Designing a minibinder against a lipid-binding protein

The surface covered by the binder in this study lay on a lipid-binding protein and consisted of several beta strands and their neighbouring loops. It mixed exposed aromatic side chains with polar and charged ones. All structures and outcomes below came from a structural model and, however plausible, remain untested predictions.

Target sequence: MKKIVYILVAFAFAFSSCRKDEVEAGGTNVQEMAGEFWVQANDGDDSFYKITTFNTASNSSTQMWLKEEDYGYQTLVNVNLTDGTFSQPNGTDITGGYIAKPIVITAGKIVKNGTKAPGSGVPTDLITFTATFSNASGNNQVTYTGYRRTKFLSDDH

Starting binder, 65 residues: MKFKEVTFKEAKEIAKKLPLNTMLLLKDKDGKFSELVKVEDKGDGEKKIYSDGFKDDEIIKVEEP

Modelled complex:
């Protein structure tokens, strides 16, 4: 009985992801907040940046990874699944190896179907957050607003 | 967070068992962070595990899930 149960559990995890239409099959605790987003900074620049949020390997219900793909920062953030918020007042940016840098994430929120994608017009999730970090240009505070990536190429950047 | 020594091949087997869009942290022998993630390519629907170019028999540290 235990061997059969173990095999079925391992198979379900391993091979749910083999289907082309990735449907959750016992999904992660933060699955509704995980994924890829396109965002713009609040500085008048029309450029889009990619934000990716990831499940933790431990399947945390209170934390996820936040990665900004263009500037390269990534940190754990605390999540509240009840209201879709996230923040990290004492973050550690682990991008680039040994030396961790401080980063602060404030006012993070993901709103289910809270916006429309700009190309296709389909409803999608809204994301907004503020990141405070340092780089070669000095100290930065950037507020991002954007949308969850859709399947439509007209929504990609 | 706890890490254990494995071959890179073993780390990939751990990553294959994790859900899509899950970050599994790695450290190389010098302590530099990197990651394995399993993602779906939106363009063609292919599921991929991103790797940092380690060889399969290379010893690295992997985050314990």

At the start, the binder's second strand formed backbone hydrogen bonds with target N55, while its second and third strands lay against target F54 and W65. Each mutant was made from the best design so far and compared with it.

1. M23I + G31E + K32R + E63N was far less likely to bind, by the model. Binder M23 had packed against target F54, W65 and Q74, and K32 against target G97 and Y98; G31 and E63 were marginal. Branched isoleucine may have fitted worse than flexible methionine, but no reliable pose emerged to test that idea.

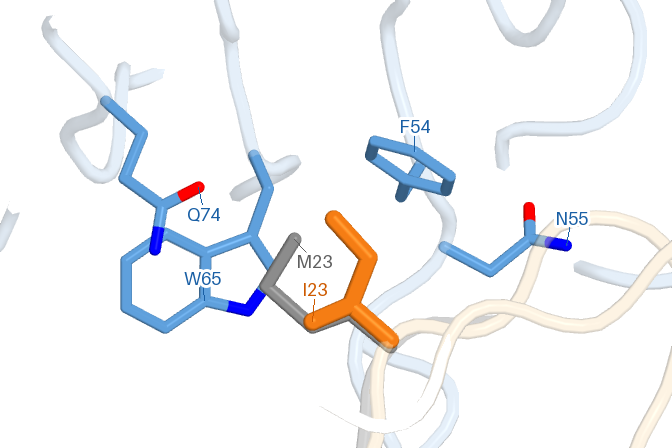
M23I overlaid on the earlier pose near target F54, N55, W65 and Q74, with the old side chain gray, the new one orange and target residues blue. Only one of the repeated predictions is pictured each time, with dashes for its possible hydrogen bonds; the discussion ignores those that don't recur across predictions.

2. K17F + V39I + K42Y + E63A was predicted to be severely damaging. Of these binder residues, only loop residue K42 had made a substantial contact, lying along target R149. Tyrosine replaced a flexible, charged chain with a rigid ring, but the model could not place the mutant, and the cause stayed open.

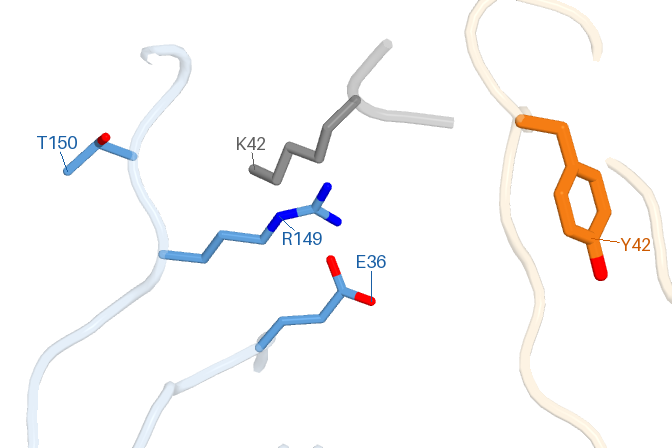
K42Y overlaid on the earlier pose, with target E36, R149 and T150.

3. D28G + E35K gave a much poorer predicted binder, with no dependable pose. Binder E35, on the third strand, had formed a salt bridge with target K67, so lysine would have set two positive charges together. That repulsion was a plausible cause, although glycine might also have loosened the second strand, where D28 had only grazed target Y98.

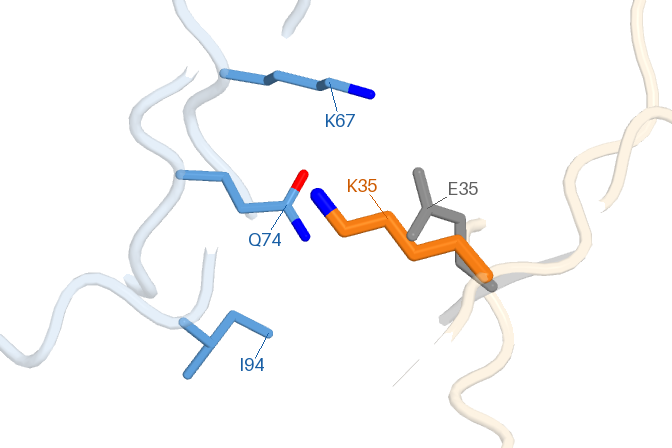
E35K overlaid on the earlier pose, with target K67, Q74 and I94.

4. With M23H + D30M + K47A + P65F, modelled binding became far less likely and the complex was uncertain. Polar histidine replaced binder M23 against the target's aromatic patch, and K47A removed the charge that had paired with target E22. Binder D30 had contacted target Y98, and P65 target A57, so any of the mutations could have mattered.

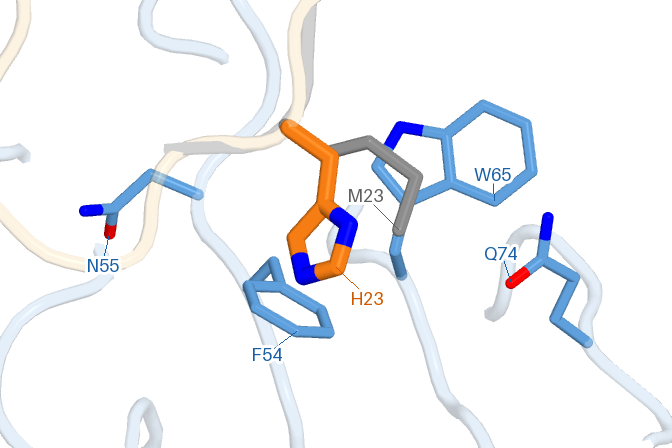
M23H overlaid on the earlier pose, with target F54, N55, W65 and Q74.

5. N21S + L25I + D30L + K47F was also a far poorer predicted binder. Binder N21 had hydrogen-bonded to target N55, and L25 had packed on target W65 and I94. The other mutations exchanged charges for hydrophobic groups, ruling out binder K47's salt bridge to target E22. Without a trustworthy pose, their effects could not be separated.

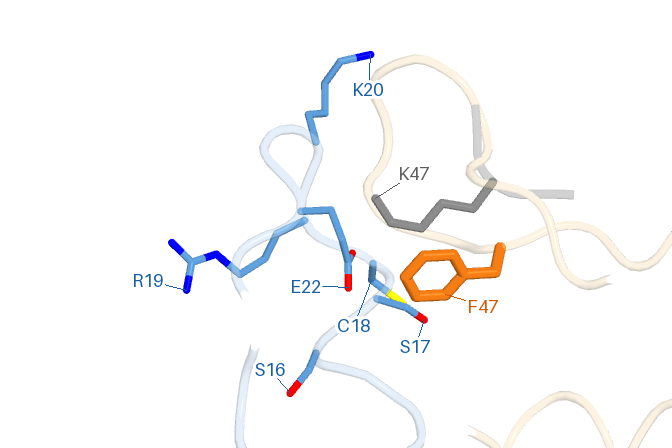
K47F overlaid on the earlier pose, with target S16 to K20 and E22.

6. The model rated L20I + E35V as highly damaging and found no convincing pose. Binder L20 had bonded to target N55 through its backbone, which isoleucine could also do. Valine, however, could not replace binder E35's salt bridge to target K67, making the lost charge the likelier explanation.

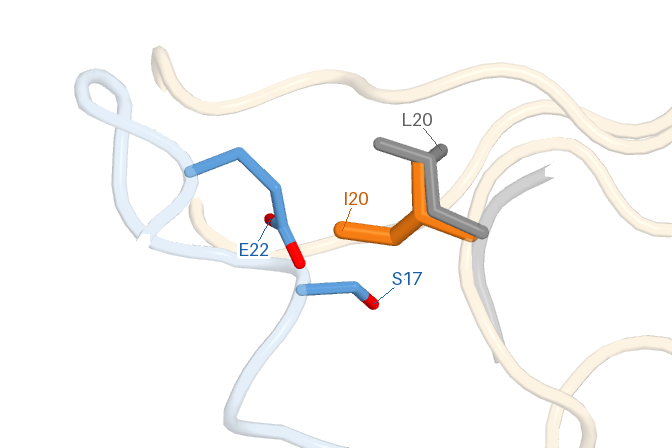
L20I overlaid on the earlier pose, with target S17 and E22.

7. K16Y + L18M + D28R + G31L was much less likely to bind, by the model, which left its placement in doubt. Binder K16, in the helix, had no lasting target contact, L18 merely brushed target A57, and D28 and G31 brushed target Y98. These slight contacts did not explain the result, and the starting design remained the best design so far.

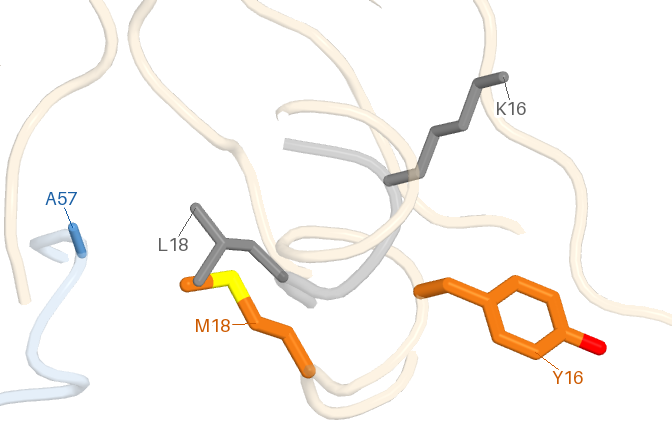
L18M and K16Y, with target A57.

8. L18A + T22A made a poorer predicted binder. Binder T22, on the second strand, had packed against target N55 and hydrogen-bonded to it. Alanine, lacking the hydroxyl, only skimmed target T28 and N55, while binder position 18 lost its faint contact with target A57. The binder adopted a different pose, suggesting that threonine had helped to position it.

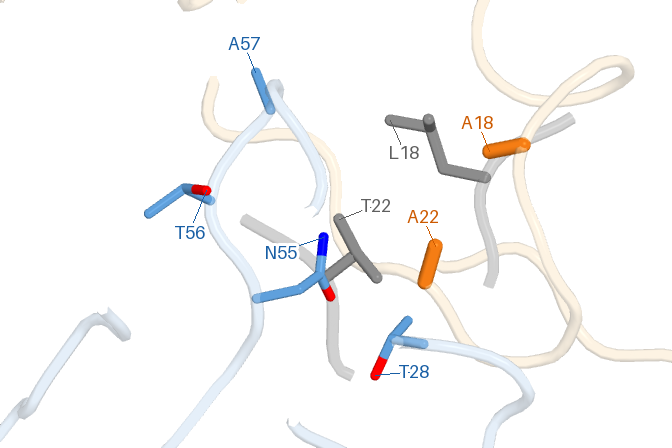
T22A and L18A, with target T28, N55, T56 and A57.

9. L25I + K42R was predicted to be advantageous. Binder I25 packed on target W65 and I94 just as leucine had. Binder R42 still lay against target R149, despite their like charges, and added a salt bridge to target E36 and a hydrogen bond to the backbone of target T150. Arginine's broad guanidinium group can serve several partners, which probably explained the gain, though it was not tested alone. Binder T22 also gained packing on target A57. Both mutations were carried forward.

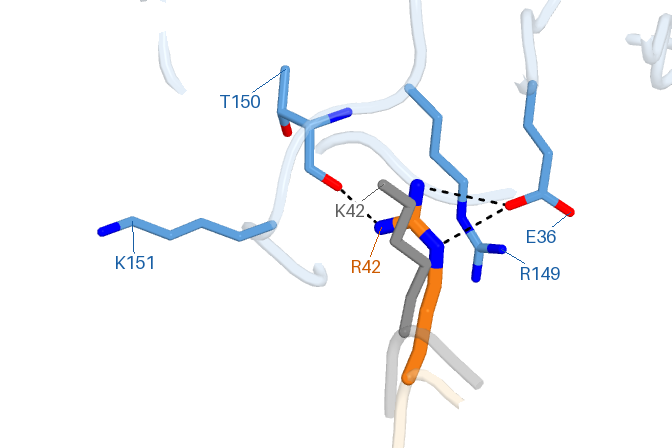
K42R, with target E36, R149, T150 and K151.

10. V37T + V39Q was more likely to bind, by the model. On the binder's third strand, T37 kept valine's packing on target F54. Binder V39 had hardly reached that ring, whereas the longer Q39 packed on it and hydrogen-bonded to target E36. Binder R42 switched its salt bridge from target E36 to D156, and T22 lost its packing on target A57. Glutamine seemed to suit a spot where an aromatic ring adjoined an acid. With both mutations, this became the best design so far.

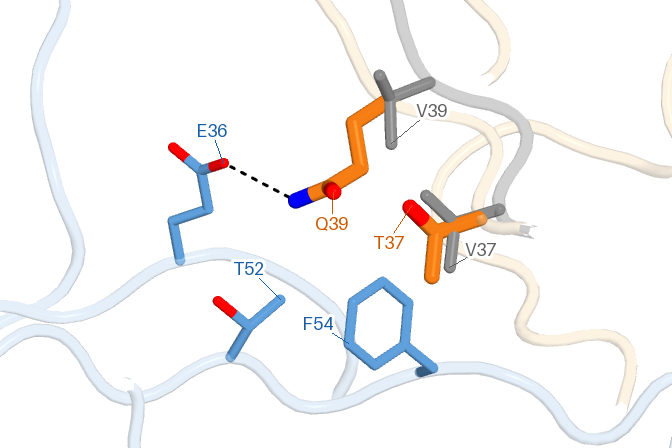
V39Q and V37T, with target E36, T52 and F54.

11. I25Y + K32Q + F33M + P65S was predicted to be very damaging, and no credible complex was found. Binder I25 had rested on target W65, where tyrosine may have been too bulky. Binder F33 had packed on target I94 and G97, K32 on target G97 and Y98, and P65 on target A57, so several packing sites were altered together.

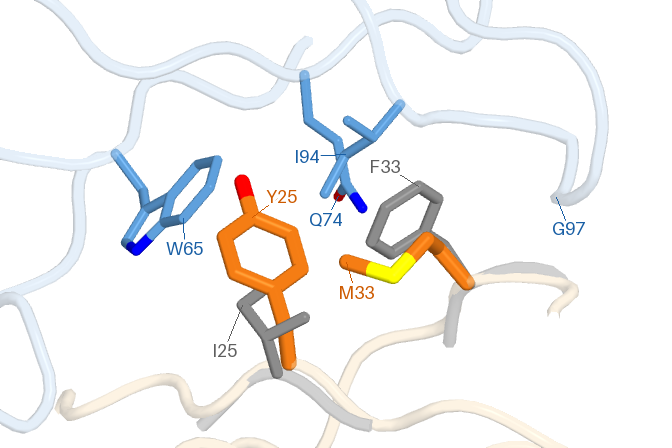
I25Y and F33M overlaid on the earlier pose, with target W65, Q74, I94 and G97.

12. A much poorer predicted binder came from L18I + I25K + K32E + E35L. Binder E35 had both paired with target K67 and hydrogen-bonded to target Q74, and leucine's side chain could do neither. I25K brought a charge to target W65, and K32E reversed one beside target Y98. The pose was unresolved, but this third unsuccessful replacement of E35 again pointed to a need for its carboxylate.

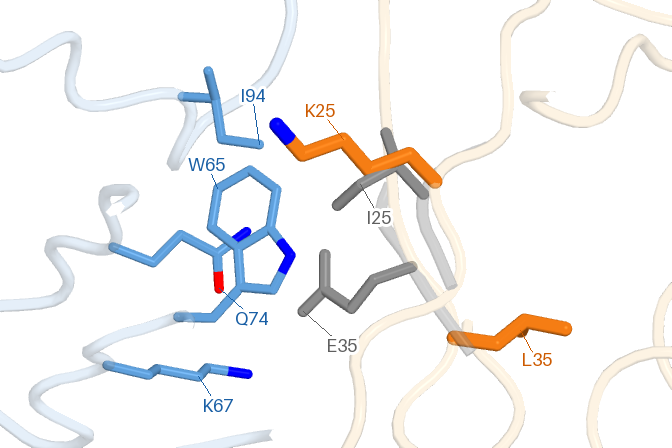
E35L and I25K overlaid on the earlier pose, with target W65, K67, Q74 and I94.

13. L20I + M23K + E63Y + P65D sharply lowered the modelled likelihood of binding and gave no settled pose. Lysine resembles binder M23 in reach, but burying its charge against target F54 and W65 would probably be costly. The mutations at the binder's C-terminal end also altered the residues beside target A57, so M23K could not take the blame alone.

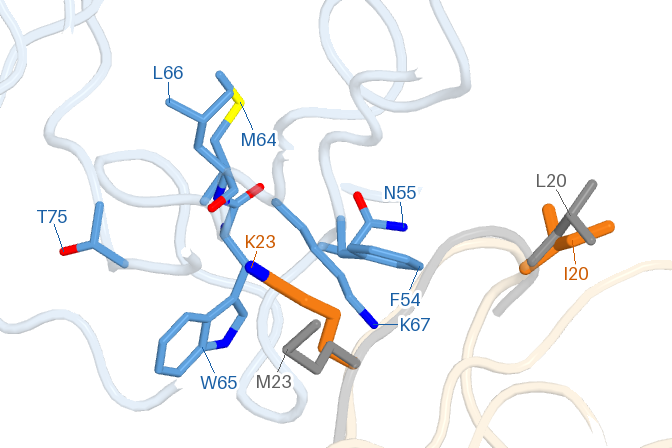
M23K and L20I overlaid on the earlier pose, with target F54, N55, M64 to K67 and T75.

14. L20Y + F33M was less likely to bind, by the model. Binder Y20 kept the backbone hydrogen bond to target N55, and T22 regained packing on target A57. Binder F33, on the third strand, had packed on target I94 and G97 and shared a backbone hydrogen bond with G97, whereas methionine only grazed target T95. Losing the ring's packing was the more plausible cause.

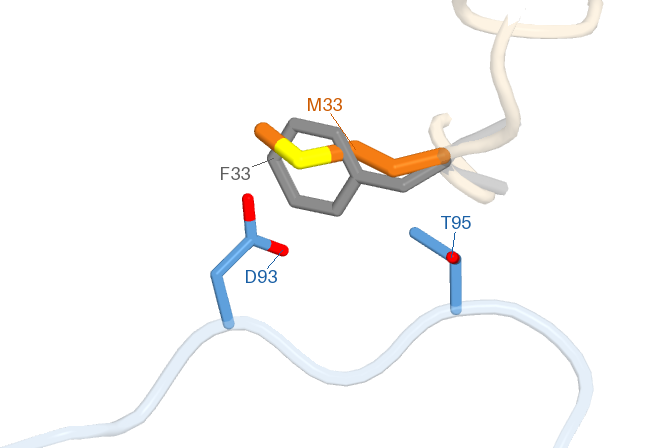
F33M with the old binder overlaid on the new pose, near target D93 and T95.

15. I25L + Q39V + R42K + G53D was a far poorer predicted binder. Three mutations restored starting residues. Binder L25 packed on target W65 and I94, but V39 and K42 made no stable target contact, giving up the links to target E36, F54, R149 and D156. Binder E35 also lost its hydrogen bond to target Q74. These losses supported the value of binder Q39 and R42, although D53, away from the interface, might have acted indirectly.

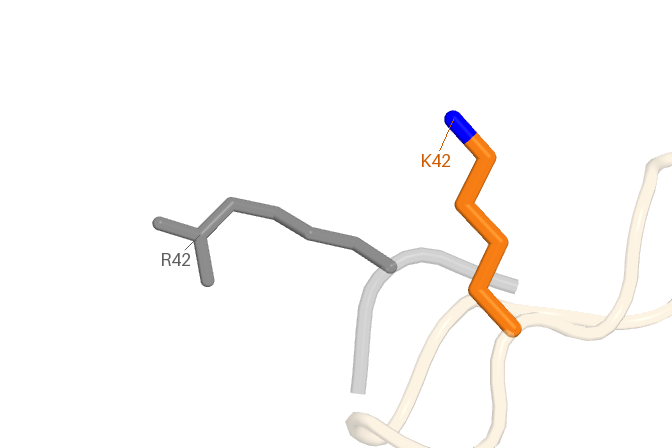
R42K with the old binder overlaid on the new pose, with no target residue near enough to draw.

16. For Q39H + E63D, the prediction was severe damage. Binder H39 still packed on target F54 but lacked glutamine's hydrogen bond to target E36, while D63 stayed as marginal to target A57 as E63 had been. The pose shifted, and binder R42 lost its salt bridge to target D156 and P65 its packing on target A57. Glutamine's hydrogen bond may therefore have steadied more than its own site.

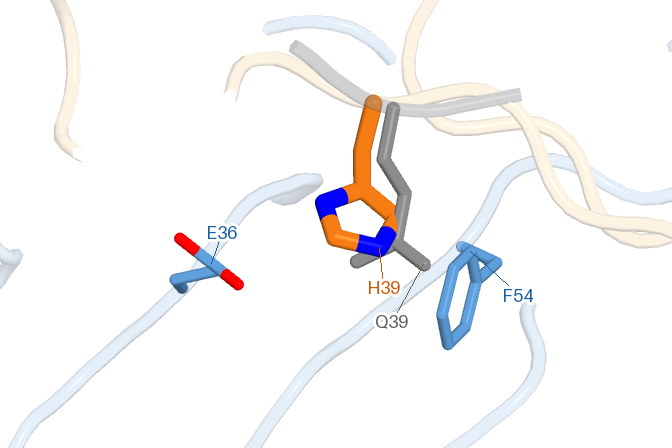
Q39H with the old binder overlaid on the new pose, near target E36 and F54.

17. F33M + Q39F was far less likely to bind, by the model. Binder F39 packed on target E36, T52 and F54 but could not hydrogen-bond to the acid. Binder M33 made only glancing contact with target I94 and T95, and K32 lost its packing on target G97. The drop exceeded that of mutant 14, which also carried F33M, suggesting that extra packing at position 39 did not replace the polar bond.

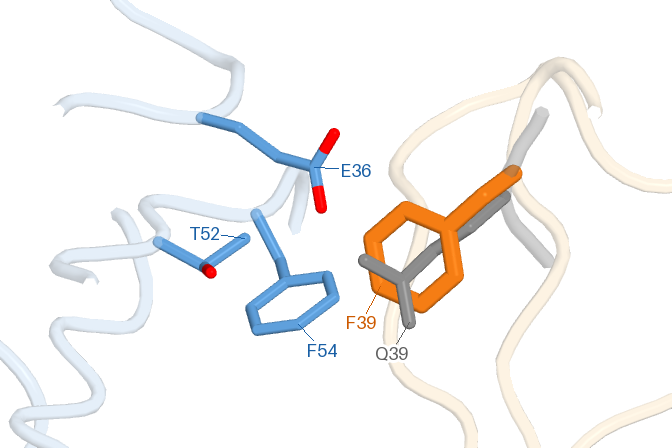
Q39F, with target E36, T52 and F54.

18. P19A + L20I + F33Y + G43N was a better predicted binder. Binder Y33 kept a ring against target I94, though it lost the packing and backbone hydrogen bond with target G97. Binder I20 retained its backbone bond to target N55, A19 touched target T28 more lightly than proline had, and N43 stayed clear of the target. The evident gain, binder E63 packing on target A57, did not clearly explain the improvement. All four mutations were kept, and the presence of L20I here strengthened the case against E35V in mutant 6.

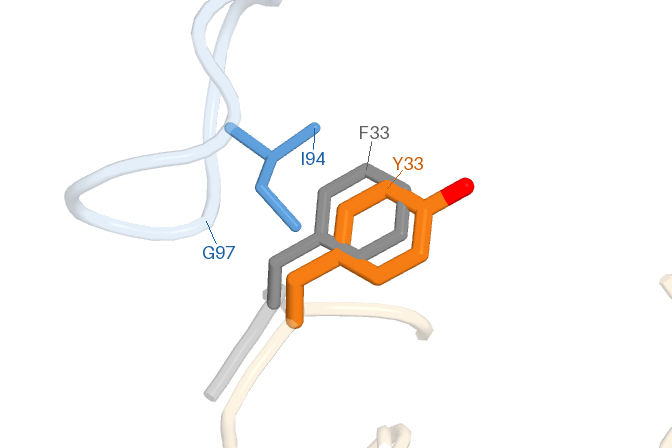
F33Y, with target I94 and G97.

The best design overall was mutant 18, carrying P19A + L20I + L25I + F33Y + V37T + V39Q + K42R + G43N. It was a far better predicted binder than the starting design, with a confidently modelled interface.

Final sequence: MKFKEVTFKEAKEIAKKLAINTMLILKDKDGKYSELTKQEDRNDGEKKIYSDGFKDDEIIKVEEP

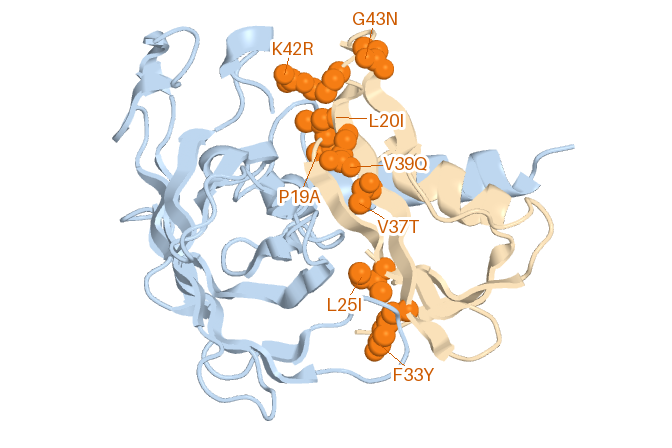
The final complex, with the target pale blue, the binder pale orange and side chains that differ from the start as orange spheres.

For this target, the predictions favored a binder whose backbone at positions 20, 21 and 23 hydrogen-bonded to target N55, supported by threonine at 22. They favored hydrophobic packing beside that anchor: methionine at 23 against target F54 and W65, isoleucine or leucine at 25 against W65, and an aromatic ring at 33 against target I94. Threonine or valine at binder position 37 covered target F54, and binder E63 and P65 rested on target A57.

The favored polar side chains were glutamate at binder position 35 for target K67 and Q74, glutamine at 39 for target E36, and arginine at 42 for target T150 and D156. The predictions argued against removing the acid at 35 or the hydroxyl at 22, and against charges at 23 or 25, methionine at 33 or rings at 39. Since every mutant combined mutations, these preferences were inferences, best supported where several mutants agreed, as at positions 35 and 39.